Designing an antibody Fv against a winged helix-turn-helix protein

A phenylalanine sits at the end of a helix in the target, a winged helix-turn-helix domain-containing protein, and both chains of the starting antibody Fv meet around its ring. The site extends to another helix on one side and to strands on the other.

The target sequence is: MPLKPLKRNSQCARLLEYLQAGGSVTSFEAYAKFGITQLAARITELEGRGVVIARAGEENNGARYVRYSMGVEA

The starting Fv is: VH: QVQLQQPGAELVKPGASVKLSCKASGYNFNRNFMNWVKQRPGQGLEWIGNILPGEGYIHYNEKFKNKATLTVDTSSSTAYMQLSSLTSDDSAVYYCANSNYLGFYWGQGTLVTVSA VL: DIVMTQAAPSVPVTPGESVSISCRSSKSLSLADGLSLLYWFLQRPGQSPQLLIYRASNRASGVPDRFSGSGSGTAFTLRISRVEAEDVGVYYCLQDLLNPYTFGAGTKLELK

Backbone model:
Amino acid sequence: MPLKPLKRNSQCARLLEYLQAGGSVTSFEAYAKFGITQLAARITELEGRGVVIARAGEENNGARYVRYSMGVEA
Amino acid sequence: QVQLQQPGAELVKPGASVKLSCKASGYNFNRNFMNWVKQRPGQGLEWIGNILPGEGYIHYNEKFKNKATLTVDTSSSTAYMQLSSLTSDDSAVYYCANSNYLGFYWGQGTLVTVSA
Amino acid sequence: DIVMTQAAPSVPVTPGESVSISCRSSKSLSLADGLSLLYWFLQRPGQSPQLLIYRASNRASGVPDRFSGSGSGTAFTLRISRVEAEDVGVYYCLQDLLNPYTFGAGTKLELK
Repeated sequence: MPLKPLKRNSQCARLLEYLQAGGSVTSFEAYAKFGITQLAARITELEGRGVVIARAGEENNGARYVRYSMGVEA
Repeated sequence: QVQLQQPGAELVKPGASVKLSCKASGYNFNRNFMNWVKQRPGQGLEWIGNILPGEGYIHYNEKFKNKATLTVDTSSSTAYMQLSSLTSDDSAVYYCANSNYLGFYWGQGTLVTVSA
Repeated sequence: DIVMTQAAPSVPVTPGESVSISCRSSKSLSLADGLSLLYWFLQRPGQSPQLLIYRASNRASGVPDRFSGSGSGTAFTLRISRVEAEDVGVYYCLQDLLNPYTFGAGTKLELK
């Protein structure tokens, strides 16, 4: 399934390339690694362009987080 | 003003475990990765893994996932690395280092000597 | 794993010379908006590593302006103008784009 083109600007393009390279990220990691403060909004923008993004729930001592990634099909 | 305090040395016996500490100050402990790095005498640097204390999520170098266990105590801003089943190959200086998108700052290192 | 290559294991210098240290990666460390996930460190004899450059070209606080970083993609350079005796040590590059994070083997700067 072809992905919609994404303009080469901003945190969305950075995030997409990172995920395509096999990276994964939570909101805390996005801030620490890239300075991204609103990861969920960036993910929603990518999904609106047709990018398929997997979500996994994670738990940390009573708090819950979402880890975002892209699958790679063989 | 970032400070990472590590004990200077640990002498341990083969087959034992050791828990290394890294006490942090001068930055937001929960919002920065805490990395651990190995350096054998006279050799280069090897990344062991990191932990993001606010989430507690741990990234291991696969090479070390059965050797090292990373933990944190957020109330004392202290990171720990436990090394298990020690052999002479584990004799090295072990650094902690905090990092984010703006920097990467090192502790003084702990020299671990595994000796019978 | 991303392989980081520092081709020169040592570089002899005379104080006052300018020198460049090279680091290459097996994959691009640069993302779409120009962000490059590369660090340079100096380890002086008997000391822990010290941050010189982050994100390929940003000088860390307190680092003299004779140190500069450049490059993108898979090729990066640390330049030291007017080398001083205190600059002696081993210079390492590090990528933190993907797990495992990897260092170059180091380049030793030695006085002639």

Binder residues carry H: or L: for the heavy or light chain and are numbered sequentially along each chain, while target residues have no prefix. Every structure and outcome here comes from computational prediction, and none is measured. Each variant is made from the best design so far, called the template, and compared with it.

The first variant combines H:Phe33Leu and H:Glu55Tyr. In CDR-H1, H:Phe33 rests on Glu29, Ala32 and Lys33. In CDR-H2, H:Glu55 hydrogen-bonds to Thr26 and the Phe28 backbone. Suppose the variant is claimed to be a better predicted binder: do you agree?

You should disagree, as it is predicted to bind worse. Leucine only grazes Ala32, and tyrosine lies against Phe28 and Tyr65 without either of those hydrogen bonds. Either loss could be responsible.

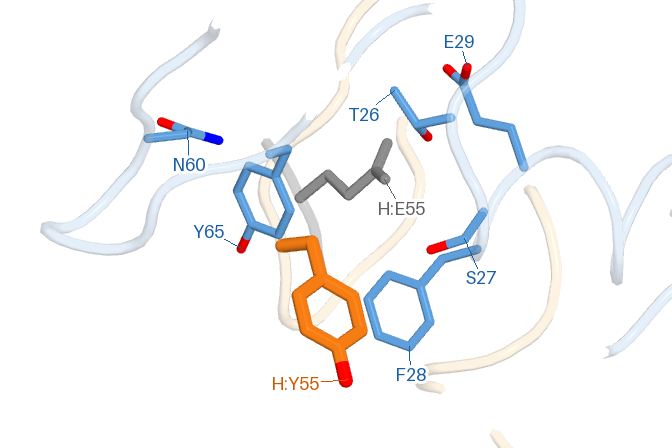
H:Glu55Tyr near Thr26, Phe28 and Tyr65, with the old side chain gray, the new one orange and target residues blue. Here and below, any dashes link polar atoms that lie close in one sampled model; the discussion ignores those that don't recur across predictions.

H:Tyr57Ser comes with L:Asp96Gly. The tyrosine touches the strand residues Glu58 and Arg67, and the aspartate's backbone, in CDR-L3, hydrogen-bonds to Lys33. Is this variant a stronger or weaker binder?

Neither, as it is predicted to be about on par, and the template stays. The Fv adopts a different pose, with serine brushing Ile53, Ala54 and Arg55 and glycine making no lasting contact. The tie therefore says little about the original interface.

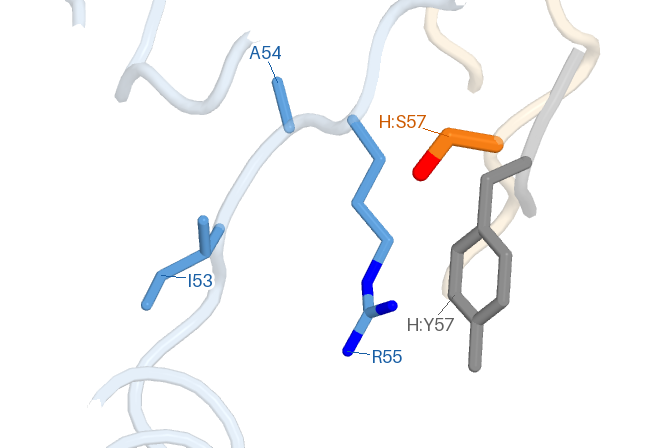
H:Tyr57Ser near Ile53, Ala54 and Arg55, with the template laid onto the variant's pose.

In CDR-L1, L:Ala32 touches Ala13 and hydrogen-bonds through its backbone to Glu17. Does L:Ala32Pro push affinity up or down?

Up, by prediction, and this variant becomes the template. Proline fits against Ala13, Arg14 and Glu17, and the backbones of L:Pro32 and L:Asp33 bond to Arg14, although the salt bridge from L:Asp33 to Arg14 is lost. The ring probably helps by covering more of the helix than a methyl group can.

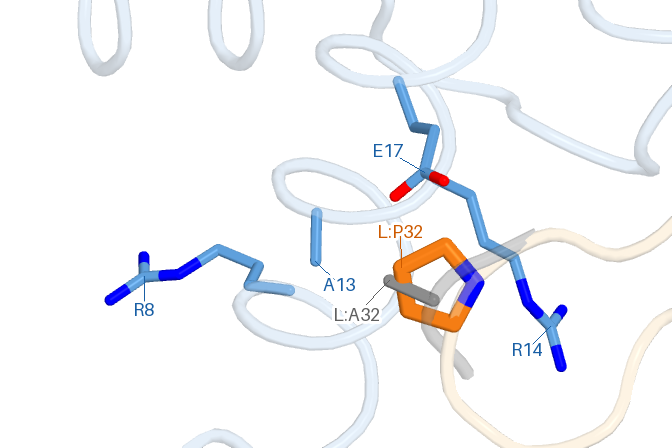
L:Ala32Pro beside Ala13, Arg14 and Glu17.

H:Tyr57His replaces a ring lying on Glu58, while L:Leu31Gln replaces a side chain nestled among Arg14, Glu17, Tyr18 and Phe34. Does the pair improve binding?

No, predicted binding is far worse. Histidine makes only glancing contacts, and glutamine keeps just Glu17. A polar amide plausibly suits the aromatic Tyr18 and Phe34 poorly, though the histidine may share the blame.

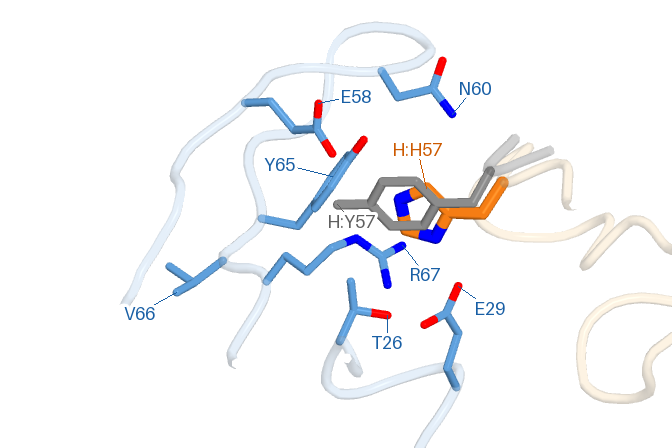
H:Tyr57His near Thr26, Glu58, Asn60 and Tyr65.

Now take H:Glu55Asp with L:Leu35Phe. The glutamate bonds to Thr26 and the Phe28 backbone, close to the like charge of Glu29, and the CDR-L1 leucine touches Arg14 and Phe34. Would you agree that this variant should bind better?

Yes, it is predicted to, and both substitutions enter the template. Aspartate keeps the Thr26 bond, loses the one to Phe28 and remains near Glu29. Phenylalanine meets the same partners as leucine, while L:Leu37 and L:Tyr101 gain contact with Lys33. A shorter acid may be easier to hold in place, and a ring may suit Arg14 and Phe34, but the two effects cannot be separated.

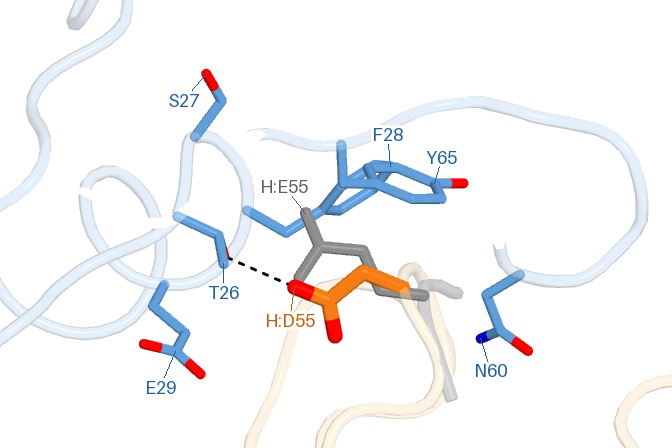
H:Glu55Asp beside Thr26, Phe28, Glu29 and Tyr65.

In this template H:Tyr57 lies against Thr26, Glu58 and Tyr65 and hydrogen-bonds to Glu58. Is the H:Tyr57Arg variant a stronger or weaker binder?

Much weaker, according to the prediction, which yields no reliable pose from which to read contacts. Arginine could in principle pair with Glu58, but a flexible, charged chain seems a poor replacement for a flat ring here.

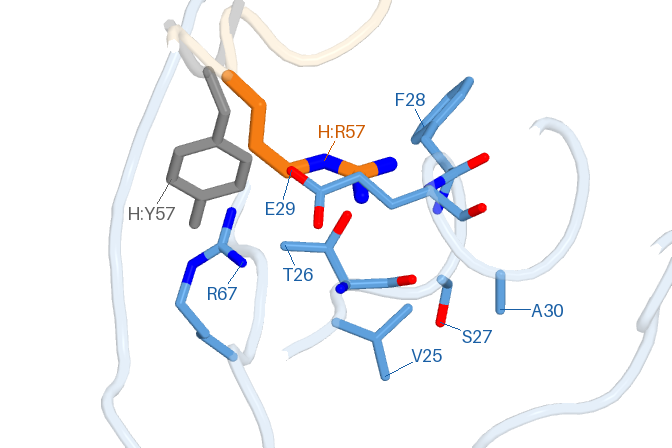
H:Tyr57Arg laid onto the template's pose, near Thr26, Glu29 and Arg67.

H:Leu52, in CDR-H2, leans on the helix at Phe28 and Glu29. In your opinion, does H:Leu52His move affinity up or down?

Sharply down, as computed, and the Fv can no longer be placed with confidence. One possible reason is that histidine brings nitrogens needing hydrogen-bond partners into a largely nonpolar contact.

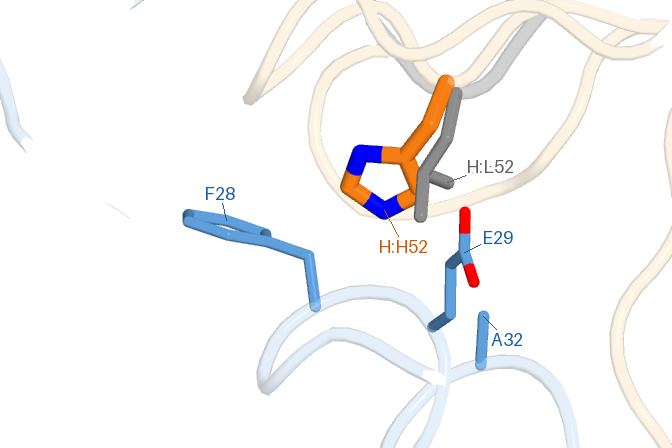
H:Leu52His laid onto the template's pose, near Phe28, Glu29 and Ala32.

H:Tyr57Phe removes the hydroxyl from the tyrosine that bonds to Glu58 and rests on Thr26 and Tyr65. Does it improve binding?

Yes, predicted binding improves, and the substitution is carried forward. The ring keeps Thr26, Glu58 and Tyr65 and adds Asn60. Nearby, the H:Gly56 backbone bonds to Asn60 and H:Leu52 reaches Ala32. The loop apparently settles more closely without the hydroxyl, outweighing the lost hydrogen bond.

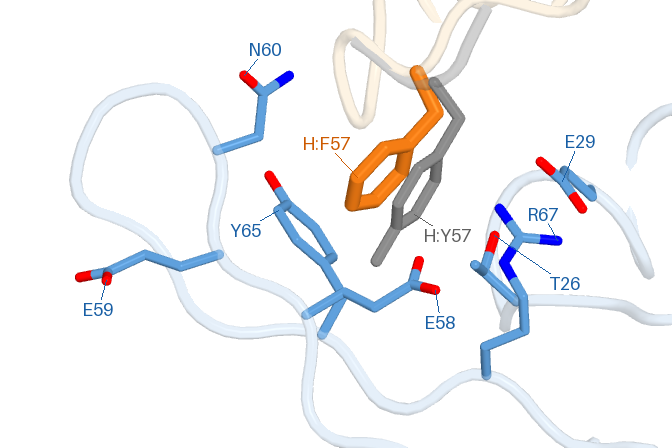
H:Tyr57Phe among Thr26, Glu58, Asn60 and Tyr65.

L:Pro32Ser replaces the proline covering Ala13, Arg14 and Glu17. The claim is that this makes a better predicted binder. Agree or disagree?

Disagree, since the two are computed to be about equal, and proline stays. Serine touches Ala13 and bonds to Glu17 through both backbone and side chain. These polar contacts seem to make up for the lost packing, with a hydroxyl that alanine could not offer.

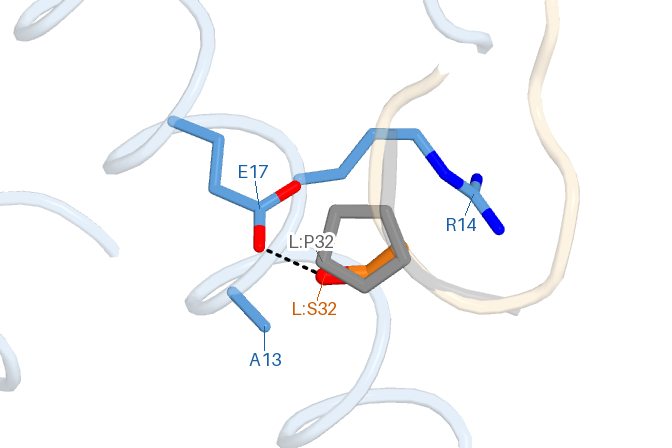
L:Pro32Ser beside Ala13, Arg14 and Glu17.

H:Phe57Trp enlarges the ring seated among Thr26, Glu58, Asn60 and Tyr65. Is the resulting binder stronger or weaker?

It is predicted to be far weaker, with no dependable pose. Since even tyrosine fares worse than phenylalanine, the indole is probably too bulky for this space.

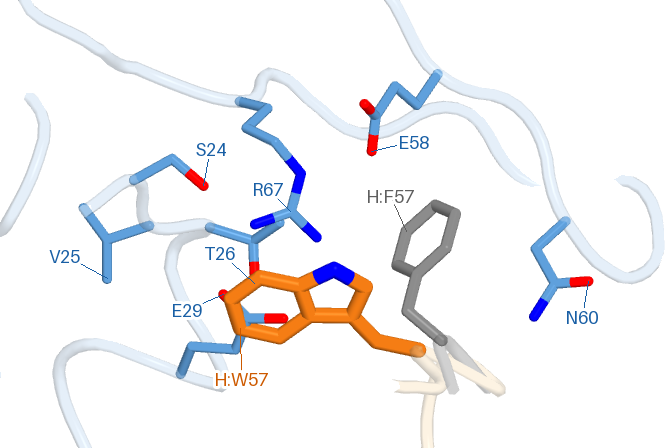
H:Phe57Trp laid onto the template's pose, near Thr26, Glu58 and Asn60.

H:Asp55Glu restores the longer acid at the Thr26 hydrogen bond, and H:Asn100Thr alters a CDR-H3 residue touching Ala32. Together, do they push affinity up or down?

Predicted affinity goes down. Glutamate regains its bond to the Phe28 backbone and threonine still touches Ala32, though H:Leu52 loses that residue. The contacts do not clearly explain the decline, which could stem from either substitution.

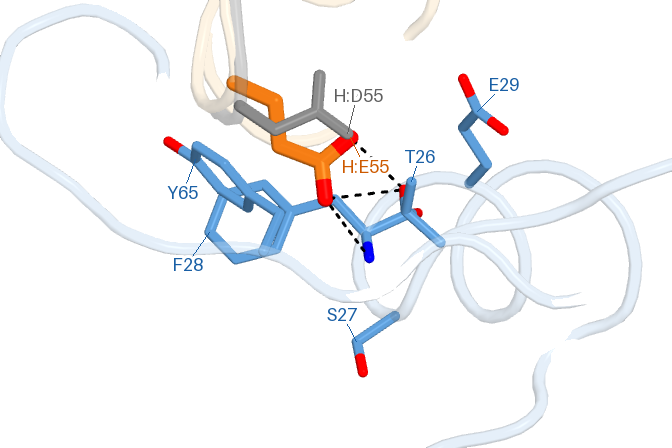
H:Asp55Glu beside Thr26, Phe28, Glu29 and Tyr65.

L:Leu37, in CDR-L1, sits against Lys33 and Phe34 at the helix end. Does L:Leu37Ile improve binding?

No, it makes modelled binding worse. Isoleucine loses Lys33 and only skims Phe34. The two side chains are isomers, so shape is the likely cause: branching nearer the backbone leaves less bulk where the target lies.

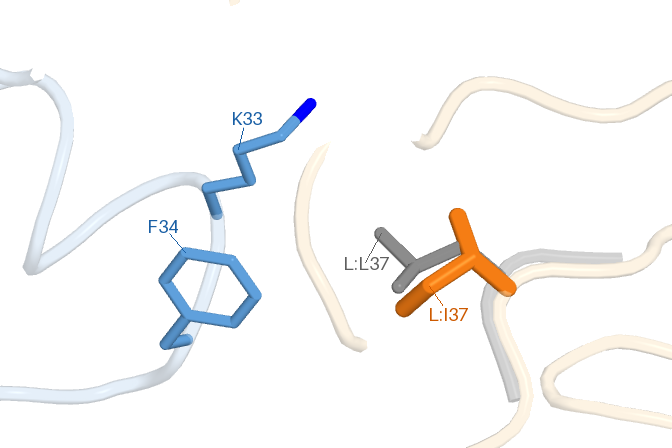
L:Leu37Ile beside Lys33 and Phe34.

H:Phe33Met removes the ring lying across Glu29, Ala32 and Lys33, while L:Leu37Trp replaces the leucine on Lys33 and Phe34. Do you agree with a claim that this variant should outperform the template?

You should disagree, for it is predicted to bind far worse. Methionine retains only Ala32. Tryptophan meets Arg14 and Phe34, but L:Leu31 loses Tyr18 and Phe34. Thinner packing by the heavy chain and crowding in CDR-L1 may both contribute.

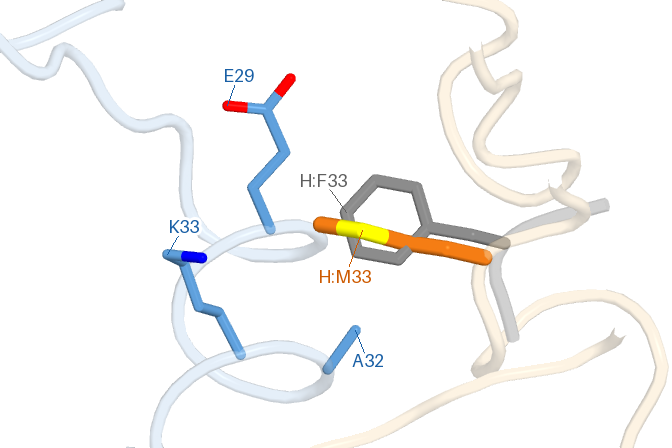
H:Phe33Met beside Glu29, Ala32 and Lys33.

H:Asn100Met puts a longer, nonpolar side chain where asparagine touches Ala32. Does that give a stronger or weaker binder?

A much weaker one is predicted. The Fv shifts, methionine finds no consistent partner, and H:Phe33 and L:Leu37 lose Lys33 and Phe34 respectively. There may be too little room beside the helix for a long side chain.

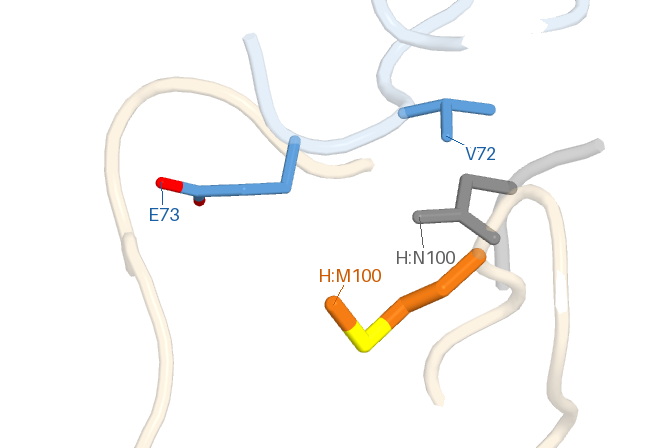
H:Asn100Met near Val72 and Glu73, with the template laid onto the variant's pose.

H:Asp55Thr removes the acid that bonds to Thr26 near Glu29, and L:Leu31Phe enlarges the residue among Arg14, Glu17, Tyr18 and Phe34. Which way do you expect affinity to move?

Down, in the prediction. Phenylalanine keeps the leucine's partners and L:Asp33 regains its salt bridge to Arg14, but threonine makes no bond to Thr26, and H:Phe57 loses Thr26 too. That loss may outweigh any relief of charge repulsion, although the larger light-chain residue could also carry a cost.

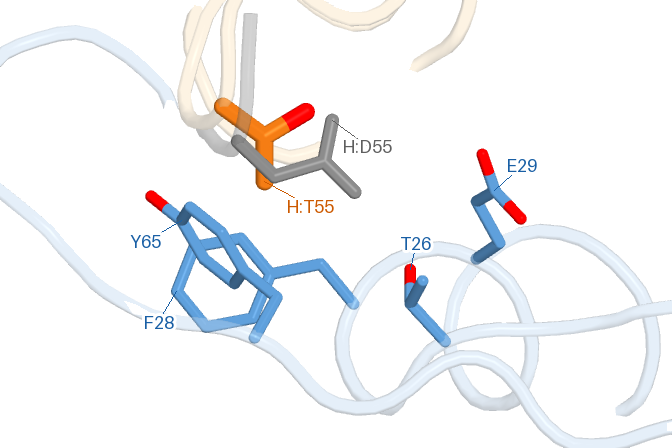
H:Asp55Thr beside Thr26, Phe28, Glu29 and Tyr65.

In CDR-H3, H:Tyr101 covers Lys33, Phe34 and Gly35 and shares a backbone-to-backbone hydrogen bond with Ala32. Does H:Tyr101Met improve binding?

No, computed binding is far worse. The pose moves, methionine has no stable contact, and H:Leu52 and H:Asn100 come away from Ala32. The broad ring likely braces the helix end and holds the backbone bond in register.

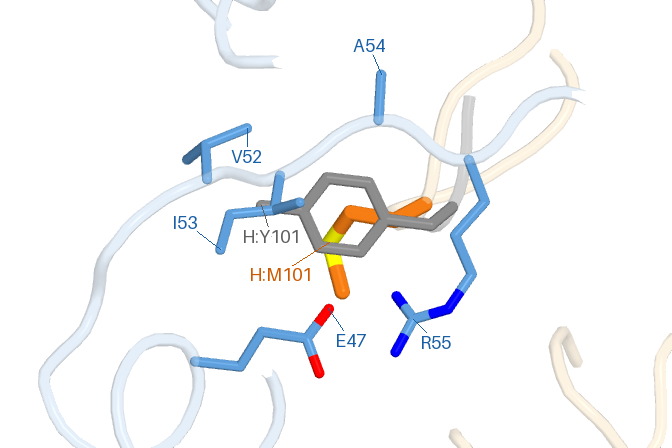
H:Tyr101Met near Glu47, Ile53 and Arg55, with the template laid onto the variant's pose.

L:Asp33Asn neutralizes a residue that now hydrogen-bonds to Ser10, and L:Leu37Tyr replaces the leucine against Lys33 and Phe34. The claim is that predicted binding improves. Agree or disagree?

Disagree, as it is expected to be far worse. Asparagine touches Asn9 instead. Tyrosine keeps Phe34 and bonds to the Lys33 backbone, while L:Tyr101 loses its own bond to Lys33. Extra bulk there, or the loss of a negative charge near Arg14, might account for the drop.

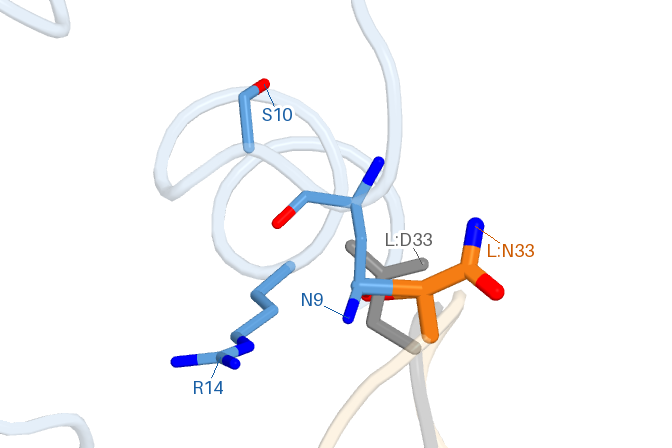
L:Asp33Asn near Asn9, Ser10 and Arg14.

H:Gly54, in CDR-H2, makes only faint contact with Phe28 and Tyr65. Is the H:Gly54Glu variant a stronger or weaker binder?

Far weaker, by prediction. The Fv takes a different pose, in which glutamate just brushes Arg14. The loop may need glycine's small size or backbone freedom, and another acid near H:Asp55 and Glu29 may be repelled.

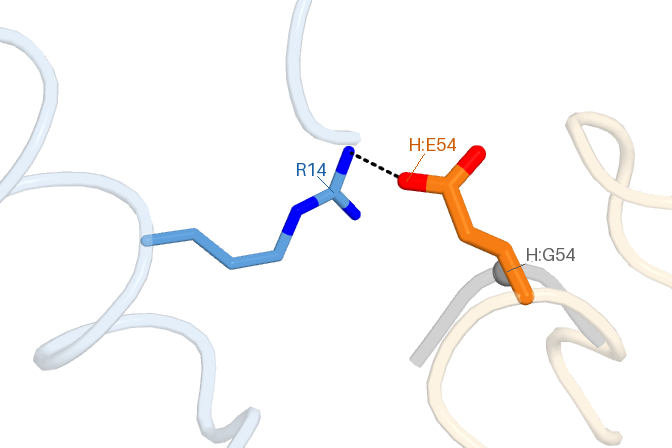
H:Gly54Glu near Arg14, with the template laid onto the variant's pose.

The best design overall carries H:Glu55Asp, H:Tyr57Phe, L:Ala32Pro and L:Leu35Phe. It is predicted to bind far better than the starting Fv, and its interface is modelled with confidence.

Its sequence is: VH: QVQLQQPGAELVKPGASVKLSCKASGYNFNRNFMNWVKQRPGQGLEWIGNILPGDGFIHYNEKFKNKATLTVDTSSSTAYMQLSSLTSDDSAVYYCANSNYLGFYWGQGTLVTVSA VL: DIVMTQAAPSVPVTPGESVSISCRSSKSLSLPDGFSLLYWFLQRPGQSPQLLIYRASNRASGVPDRFSGSGSGTAFTLRISRVEAEDVGVYYCLQDLLNPYTFGAGTKLELK

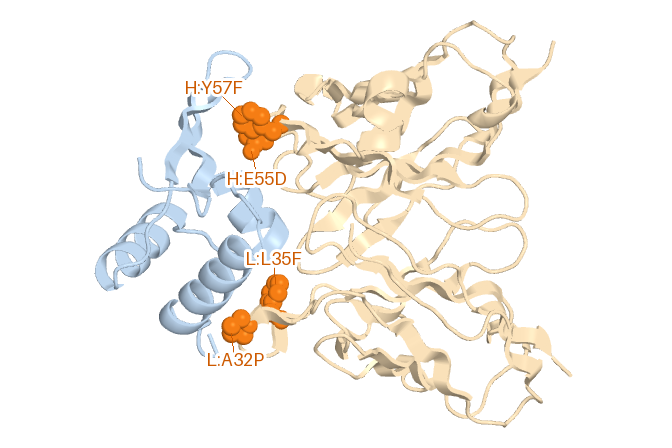
The final complex, with the target pale blue, the binder pale orange and side chains that differ from the start shown as orange spheres.

The predictions favor a binder that closely surrounds the target helix from Phe28 to Phe34. That means aromatic rings at H:33 and H:101, leucines at H:52 and L:37, and asparagine at H:100, with H:His59 bonding to Glu29 and L:Asp96 and L:Tyr101 to Lys33. Toward Thr26 and the strands, they favor glycine at H:54, a hydrogen-bonding aspartate at H:55 and phenylalanine at H:57. Along the helix bearing Arg14, they favor leucine at L:31, proline or serine at L:32 and phenylalanine at L:35. The preferences at H:33, H:55, L:31 and L:35 are less certain because they rest on paired substitutions.

The predictions argue against arginine or tryptophan at H:57, histidine at H:52, glutamate at H:54, methionine at H:100 or H:101, and isoleucine or, less certainly, large rings at L:37. On this surface, a close fit in shape appears to matter more than an extra hydrogen bond or salt bridge.